# Designing a nanobody against a MerR family transcriptional regulator

The target is a MerR family transcriptional regulator from Mucispirillum, possibly a single domain of it: MIDKFYKIGEVSKMLDLPASTLRYWENQFKQLKPVKSTGGQRFYTSKHIYLLEQLKDMLHNERYTIEGAKQRIKEIIANKENAEIKAEVNNSSITENTETNPYSKEELKNELKEILLLLQ

The starting nanobody, numbered sequentially along its chain, is: QVQLQESGGGLVQPGGSLRLSCAASGLTIGKNPLSWYRQAPGKERELVATTYGSGSYTQYADSVKGRFTISRDNAKNTVSLQMNSLKPEDTAVYYCNLEKLSFTSTENYWGQGTQVTVSS

A model of the two together, with the target as the first chain:
């Protein structure tokens, strides 16, 4: 298993927030829309956990309004995207993703190299 | 270059105890989720335990609840798994996992694994 998904009950415990609060924020912030299964069960990613923790701090500790938090999240996203674009340009475009996977790491590297060669 | 190094595995009799440790280098573990997974021969890798934040959130697989305890030590940049009342079915390679939370991407780091064998 490479990626981890969190159910709403797990996120509730991780962040010490009621599930109703998580569903309310999901409706207020489009960046928080979870992956839903066919049965309607919500699955959250690590990006959602990161953003939810930032939002909790803004709304509960720093007394942001919902509208203020929306604006702040937009600024955070815009600044991150700009910084990543600058870093990629400066560093010749490749950030190595060092994921240590005991399954066939060398096989994955070989496939990626072959695809890159074909694209040239 | 994040690296995770497990230690503490070995051979132990049923009912015995072991303490696994995983040392992280290349980043501060911070609030990131830290997990122990295990993989027995011929089986898929399965989640054993997870800790998040300062250690306030912990979660365990049903098969290990009450016997295993996950803990983290931010000063030593380590995560540990205390395994008590070990059973033959706990025999597996145990892997440390760090999920680096960020807004733009999620990176998973894995150790090389440490063998735990529970046998008479």
């Amino acid at each position: 298993m490479i990626d981890k998904f969190y159910k709403i009950g797990e996120v509730s415990k991780m962040l010490d927030l009621p599930a109703s609060t998580l569903r309310y924020w999901e409706n207020q912030f489009k960046q928080l829309k979870p992956v839903k299964s066919t049965g309607g069960q919500r699955f959250y990613t690590s990006k959602h956990i990161y953003l939810l923790e930032q939002l909790k701090d803004m709304l509960h500790n720093e007394r942001y309004t919902i509208e203020g938090a929306k604006q702040r999240i937009k600024e955070i996203i815009a600044n991150k995207e700009n910084a990543e674009i600058k870093a990629e340009v400066n560093n010749s475009s490749i950030t190595e993703n060092t994921e240590t996977n005991p399954y066939s790491k060398e096989e994955l590297k070989n496939e990626l190299k072959e695809i890159l060669l074909l694209l040239q | 270059q994040v690296q995770l190094q497990e230690s503490g595995g070995g051979l132990v009799q049923p009912g015995g105890s072991l303490r696994l440790s995983c040392a992280a280098s290349g980043l501060t573990i911070g609030k990131n989720p830290l997990s122990w997974y295990r993989q027995a021969p011929g089986k898929e890798r399965e989640l054993v335990a997870t800790t998040y934040g300062s250690g306030s959130y912990t979660q365990y697989a049903d098969s290990v609840k009450g016997r295993f305890t996950i803990s983290r030590d931010n000063a030593k940049n380590t995560v540990s798994l205390q395994m008590n009342s070990l059973k033959p079915e706990d025999t597996a390679v145990y892997y440390c996992n760090l999920e680096k939370l960020s807004f733009t991407s999620t990176e998973n780091y894995w150790g090389q694994g440490t063998q735990v064998t529970v046998s008479s």

All structures and effects on binding described here are computed predictions, not experimental measurements.

1. What happens when the starting design, the initial reference, takes F103I and N108F in CDR3? The mutant is predicted to bind about as well as before, so the reference stays. I103 keeps the phenylalanine's contacts with target Y50, L51 and I77 and adds I76 and K80. F108 meets target M1 and D3, where the asparagine had no steady partner. The binding pose shifts, and the extra contacts bring no net gain.

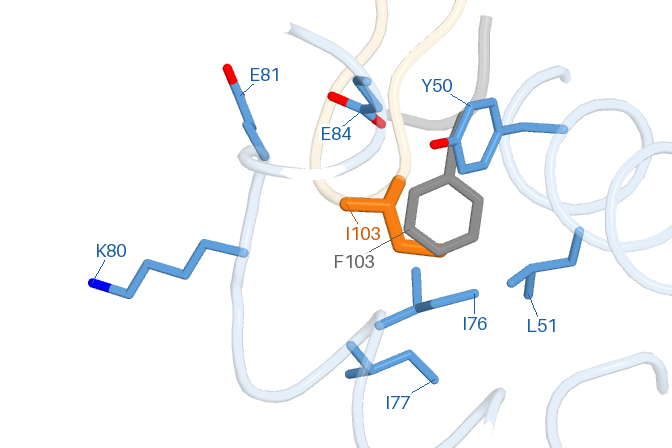
F103I is shown with target Y50, L51, I76, I77 and K80, with the old side chain gray, the new one orange and the target's residues blue. These views use one predicted model apiece and draw its polar contacts as dashes; a bond that most other predictions lack is treated as absent in the text.

2. How do P33F in CDR1 and Y57W in CDR2 fare together? The pair is predicted to improve binding and becomes the reference. The proline only grazed target Y6, whereas F33 rests against Y6 and M14. W57 keeps the tyrosine's contacts with target K13 and M14 and extends to Y6 and E10. The pose moves, and binder Y52 leaves target L15. The larger rings probably cover the surface around Y6 and M14 more fully, though neither can be credited alone.

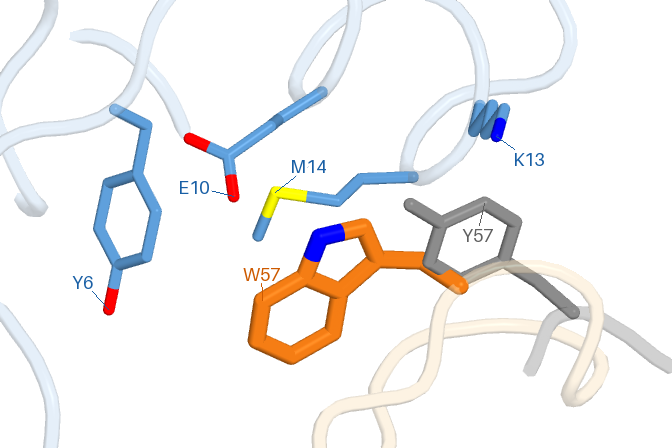
Y57W is shown with target Y6, E10, K13 and M14.

3. Does a single added hydroxyl, F103Y, matter? It is predicted to improve binding, and the mutant is the new reference. Y103 preserves the contacts with target K47, Y50, L51 and I77 and also reaches K80. As the pose adjusts, binder W57 gains a hydrogen bond to target E10. Tyrosine may suit a nonpolar patch bordered by lysines, although its hydroxyl forms no identified hydrogen bond.

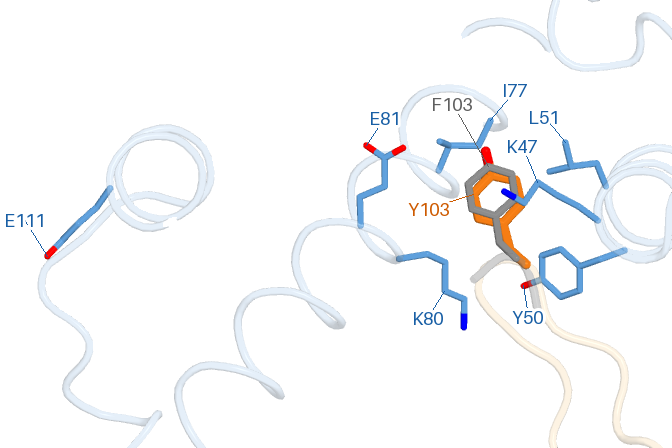
F103Y is shown with target K47, Y50, L51, I77 and K80.

4. What follows from Y52N in CDR2 with L101I in CDR3? The mutant is predicted to impair binding severely and is set aside. Y52 lay against target M14 and I49 and hydrogen-bonded to E53, but the shorter asparagine retains only M14. I101 keeps target S46 and Y50 while trading I49 for K47. The shifted pose gains a few contacts elsewhere, yet binder S56 loses its hydrogen bond to the target's K13 backbone, and W57 loses both its packing on K13 and its bond to E10. Weakened CDR2 contacts are a plausible cause.

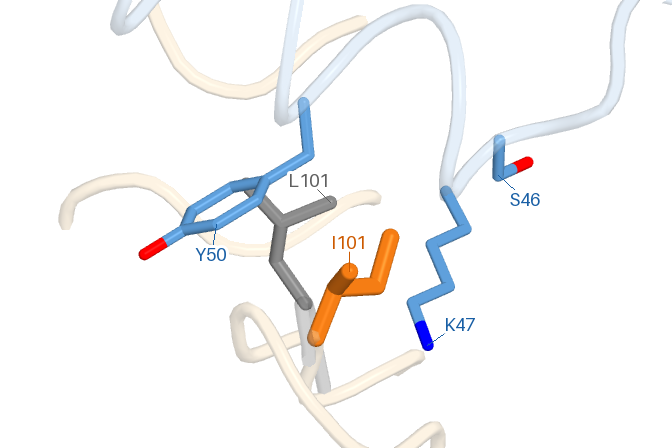
L101I is shown with target S46, K47 and Y50, with the old binder laid onto the new pose.

5. What if L101I is paired with Y103W? This combination is predicted to impair binding, and the reference holds. I101 again exchanges target I49 for K47. W103 keeps target Y50 and L51, makes a backbone hydrogen bond with K47, and swaps I77 and K80 for Q54, I73 and I76. Binder F33 and Y37 gain contacts, but S56 and W57 lose their hydrogen bonds to the target. The altered CDR3 seems to settle at the expense of CDR2.

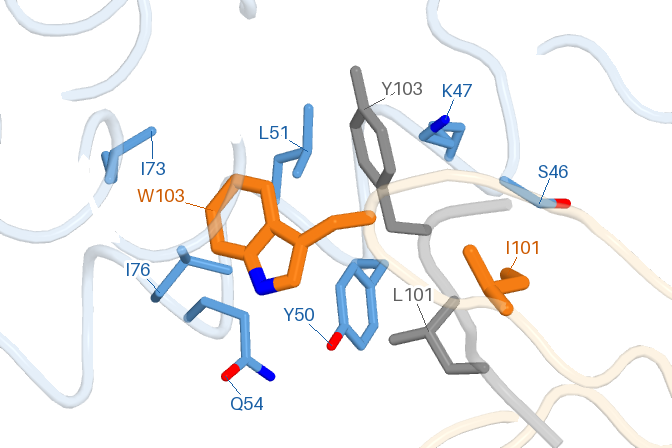
Y103W and L101I are shown with target S46, K47, Y50, L51, Q54, I73 and I76.

6. How does the binder respond to F33E and W57F? Binding is predicted to be greatly impaired, so neither replacement is kept. The mutant cannot be placed reliably on the target, leaving only the old contacts to reason from. Glutamate would put a charge where a ring met target Y6 and M14, and phenylalanine lacks the ring NH that lets tryptophan bond to target E10. Either change could contribute.

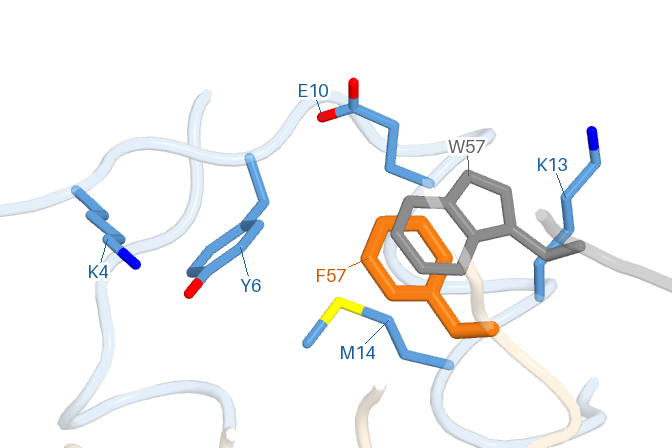
W57F is shown with target K4, Y6, E10, K13 and M14.

7. What do L101T and Y103R do in CDR3? Together they are predicted to impair binding, and both are dropped. T101 keeps target S46 but loses I49 and Y50, while R103 retains only Y50 from the tyrosine's broad footprint. In the new pose, binder T104 also leaves target K80 and E84. A small polar residue and a flexible charged one probably cover this largely nonpolar surface poorly.

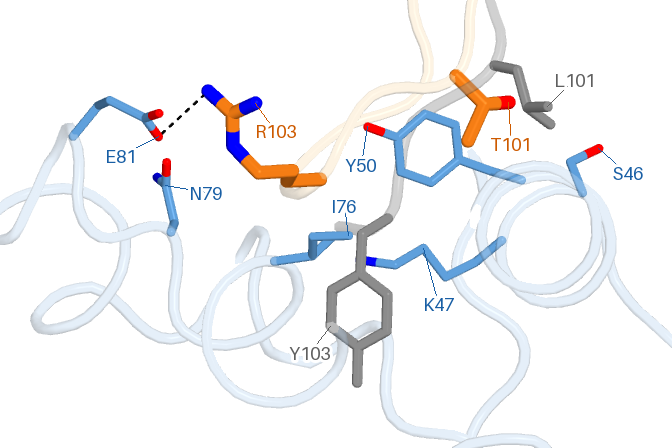
Y103R and L101T are shown with target S46, K47 and Y50, with the old binder laid onto the new pose.

8. What is the effect of K31N in CDR1 with T104F in CDR3? Predicted binding is essentially unchanged, as is the reference. N31 touches target E53 as the lysine did and adds a hydrogen bond to it. F104 keeps target K80 but loses E84 as the pose shifts. The two changes may offset each other, or each may matter little.

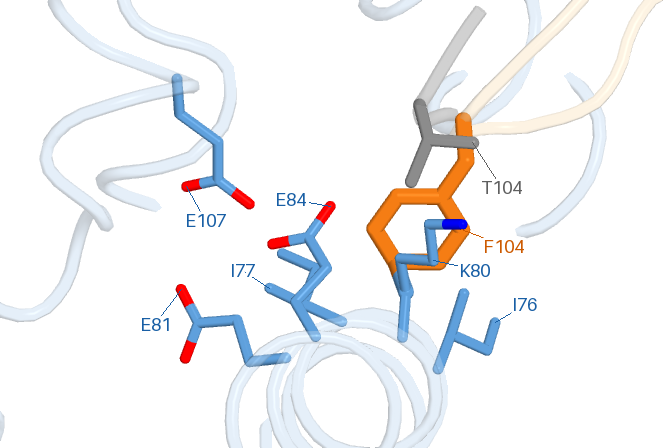
T104F is shown with target I77, K80 and E84.

9. Where do Y52S and L101Y lead? They are predicted to impair binding sharply and are discarded. No dependable pose emerges, so the new contacts are unknown. Serine is probably too short to span target M14, I49 and E53 as Y52 did, and tyrosine may crowd the leucine's place beside target S46, I49 and Y50. The two effects cannot be separated.

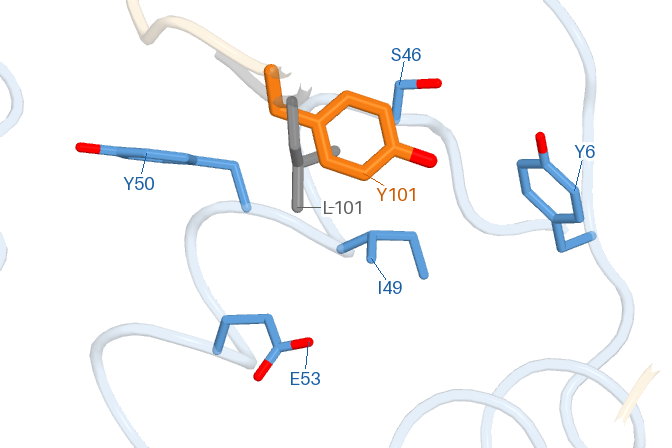
L101Y is shown with target S46, I49 and Y50, with the mutant laid onto the earlier design's pose.

10. What comes of T104Y and T106N in CDR3? This mutant is predicted to improve binding and takes over as the reference. Y104 gives up the threonine's contacts with target K80 and E84 to lie against I77 and hydrogen-bond to its backbone. N106 bonds to target S46, whereas T106 merely brushed M1. The pose shifts and binder L101 leaves S46, but the two new bonds may secure the loop at separate points.

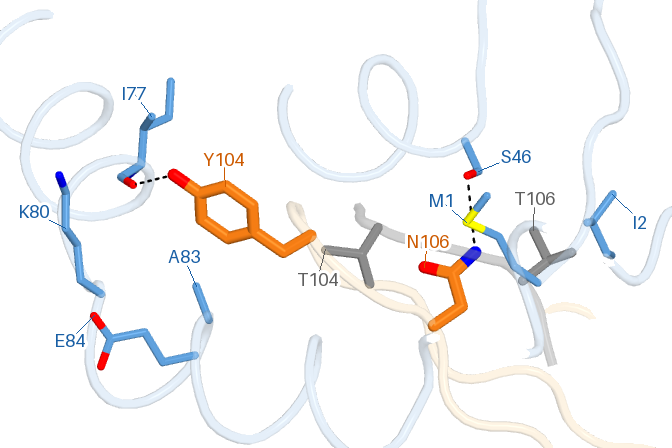
T104Y and T106N are shown with target M1, S46, I77, K80 and E84.

11. Does removing a side chain with S105G change anything? The replacement is predicted to leave binding about the same and is not adopted. Neither serine nor glycine has a lasting target contact at this CDR3 position, and any added flexibility appears to matter little.

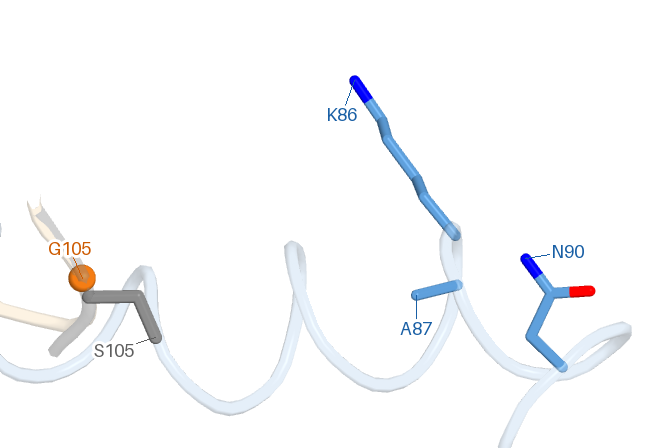
S105G is shown with target K86, A87 and N90.

12. What does a hydroxyl do in CDR1, through F33Y? It is predicted to impair binding, so F33 remains. Y33 still rests on target Y6 and M14 and even adds a hydrogen bond to Y6. However, binder L101 loses target Y50, and N106 loses its bond to target S46. Accommodating the hydroxyl apparently costs CDR3 more than the new bond repays.

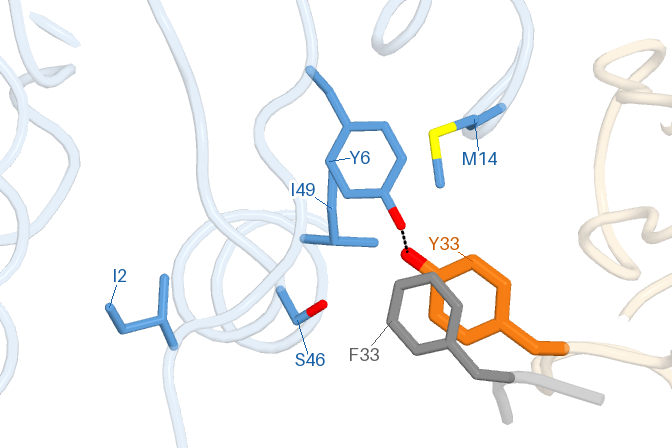
F33Y is shown with target Y6, M14, S46 and I49.

13. How does E99M, which removes a charge from CDR3, turn out? No appreciable change in binding is predicted, and the reference stands. The glutamate scarcely reached target M1, and methionine finds no consistent partner. The pose shifts and binder Y52 loses its packing on target E53, without evident cost. Position 99 seems peripheral in this design.

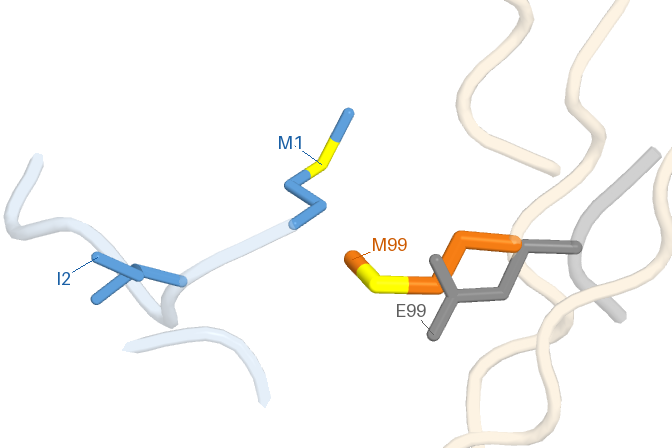
E99M is shown with target M1 and I2.

14. What happens when Y103D puts an acid near the target's lysines? The replacement is predicted to impair binding and is rejected. D103 keeps only target Y50, losing K47, L51 and I77, and forms no salt bridge. With the pose altered, binder Y104 also loses its bond to the target's I77 backbone. Nonpolar coverage appears more valuable here than an opposite charge.

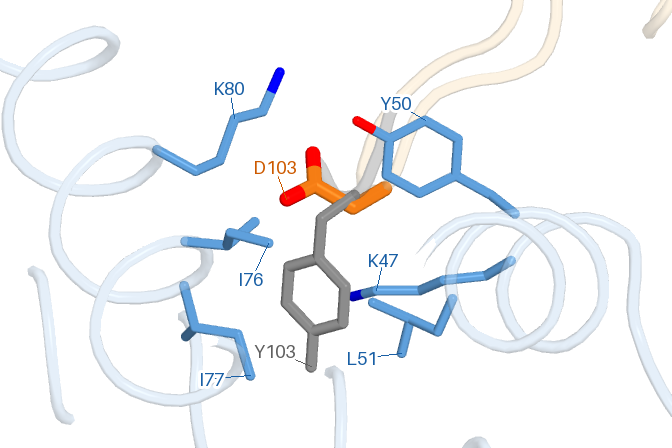
Y103D is shown with target K47, Y50, L51, I77 and K80.

15. How does F33Y behave alongside S56K in CDR2? The pair is predicted to impair binding, leaving the reference in place. K56 exchanges the serine's hydrogen bond to the target's K13 backbone for a salt bridge with D16. Y33 again bonds to target Y6, and in the shifted pose binder N106 again loses its bond to target S46. Because F33Y is unfavorable by itself, the lysine's own effect is uncertain.

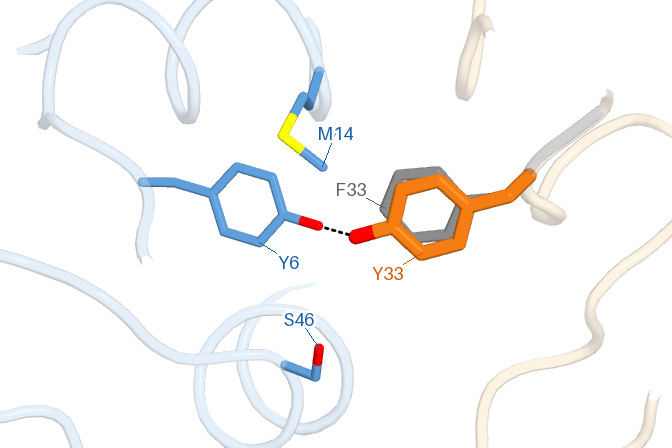
F33Y is shown with target Y6, M14 and S46, with the old binder laid onto the new pose.

16. What about a longer polar side chain, S105Q? The mutant is predicted to bind much like the reference, which is retained. The pose moves, but glutamine finds no stable target partner, just as serine and glycine found none. This position appears tolerant because it contributes little to the interface.

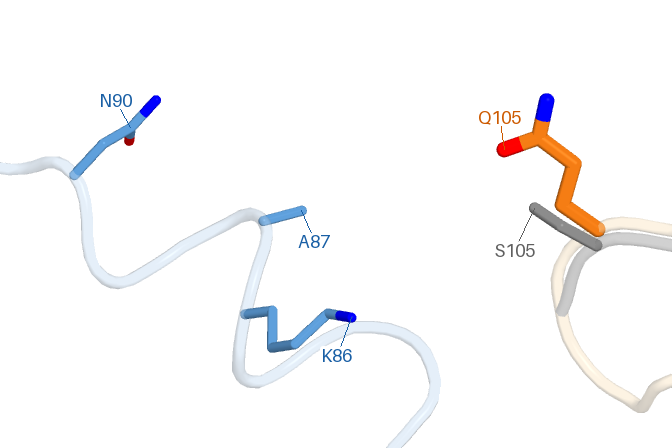
S105Q is shown with target K86, A87 and N90.

17. What results from two isoleucines, F33I and L101I? They are predicted to impair binding and are not carried forward. I33 loses target M14 and hardly reaches Y6, while I101 keeps target I49 and Y50 and adds S46. As the pose shifts, binder Y52 loses its packing on target I49 and E53, and Y104 loses its bond to the I77 backbone. The missing ring at 33 is a likely contributor, suggesting that nonpolar character alone is insufficient there.

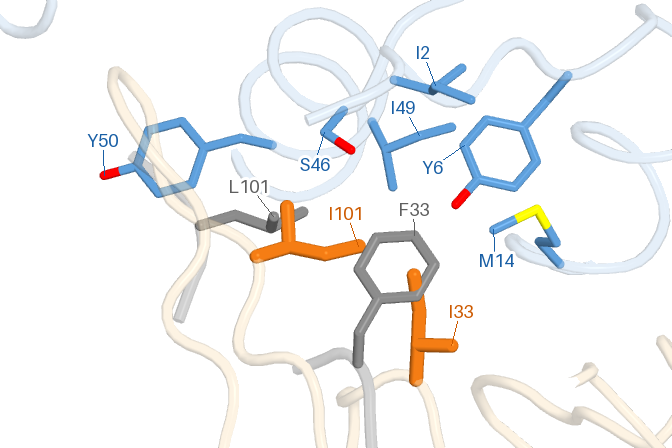
L101I and F33I are shown with target Y6, M14, S46, I49 and Y50.

18. How does F33Y fare with L101I? Impaired binding is predicted, and the reference is kept. I101 touches target I49 and Y50 as leucine does, and Y33 adds its hydrogen bond to target Y6. The pose shifts, and binder N106 loses its bond to target S46, as in every mutant carrying Y33. That recurring loss points toward the tyrosine, with no sign of rescue by isoleucine.

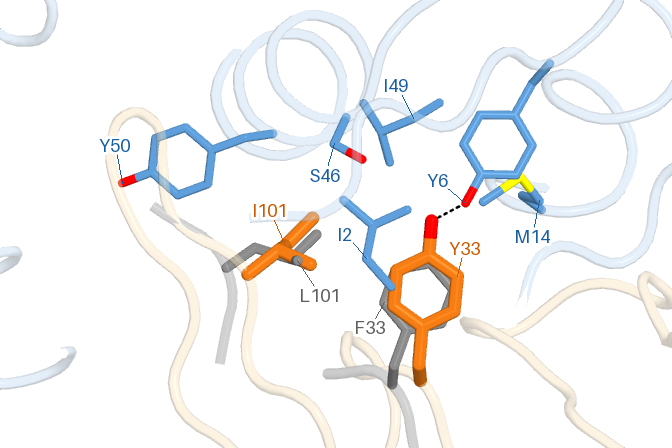
F33Y and L101I are shown with target Y6, M14, S46, I49 and Y50.

The best design overall is the mutant from trial 10, carrying P33F, Y57W, F103Y, T104Y and T106N. It is predicted to bind far better than the start, with moderate confidence in the modelled interface. Its sequence is: QVQLQESGGGLVQPGGSLRLSCAASGLTIGKNFLSWYRQAPGKERELVATTYGSGSWTQYADSVKGRFTISRDNAKNTVSLQMNSLKPEDTAVYYCNLEKLSYYSNENYWGQGTQVTVSS

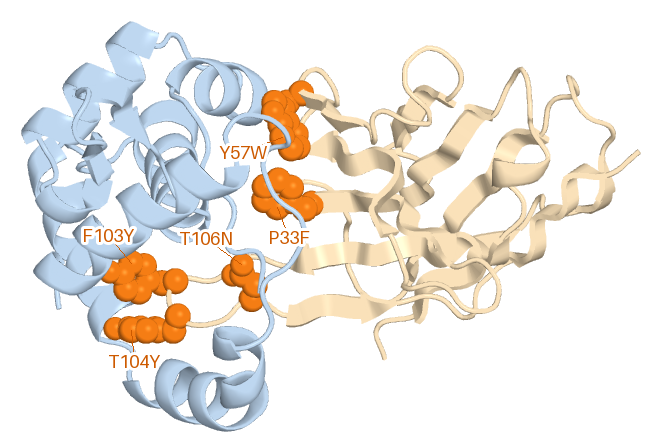
The whole final complex is shown with the target pale blue, the binder pale orange and the side chains that differ from the start as orange spheres.

The predictions favor aromatic coverage of two neighboring target surfaces. On the first, binder F33 and W57 share target Y6 and M14, with W57 also covering K13 and hydrogen-bonding to E10. Binder Y52 spans target M14, I49 and E53, while S56 bonds to the K13 backbone and K31 forms a salt bridge with target D57. On the second, binder L101 meets target I49 and Y50, and Y103 covers K47, Y50, L51 and I77. Tyrosine at 104 and asparagine at 106, favored as a pair, add hydrogen bonds to the target's I77 backbone and S46.

The predictions disfavor tyrosine at binder position 33 and aspartate at 103, each tested alone. Paired replacements also argue, less directly, against losing the ring at 33, shrinking 52, replacing leucine at 101, or putting arginine or tryptophan at 103. Positions 99 and 105 tolerate the changes tried but offer no gain. Above all, the predictions favor new contacts that leave the rest of the interface largely intact.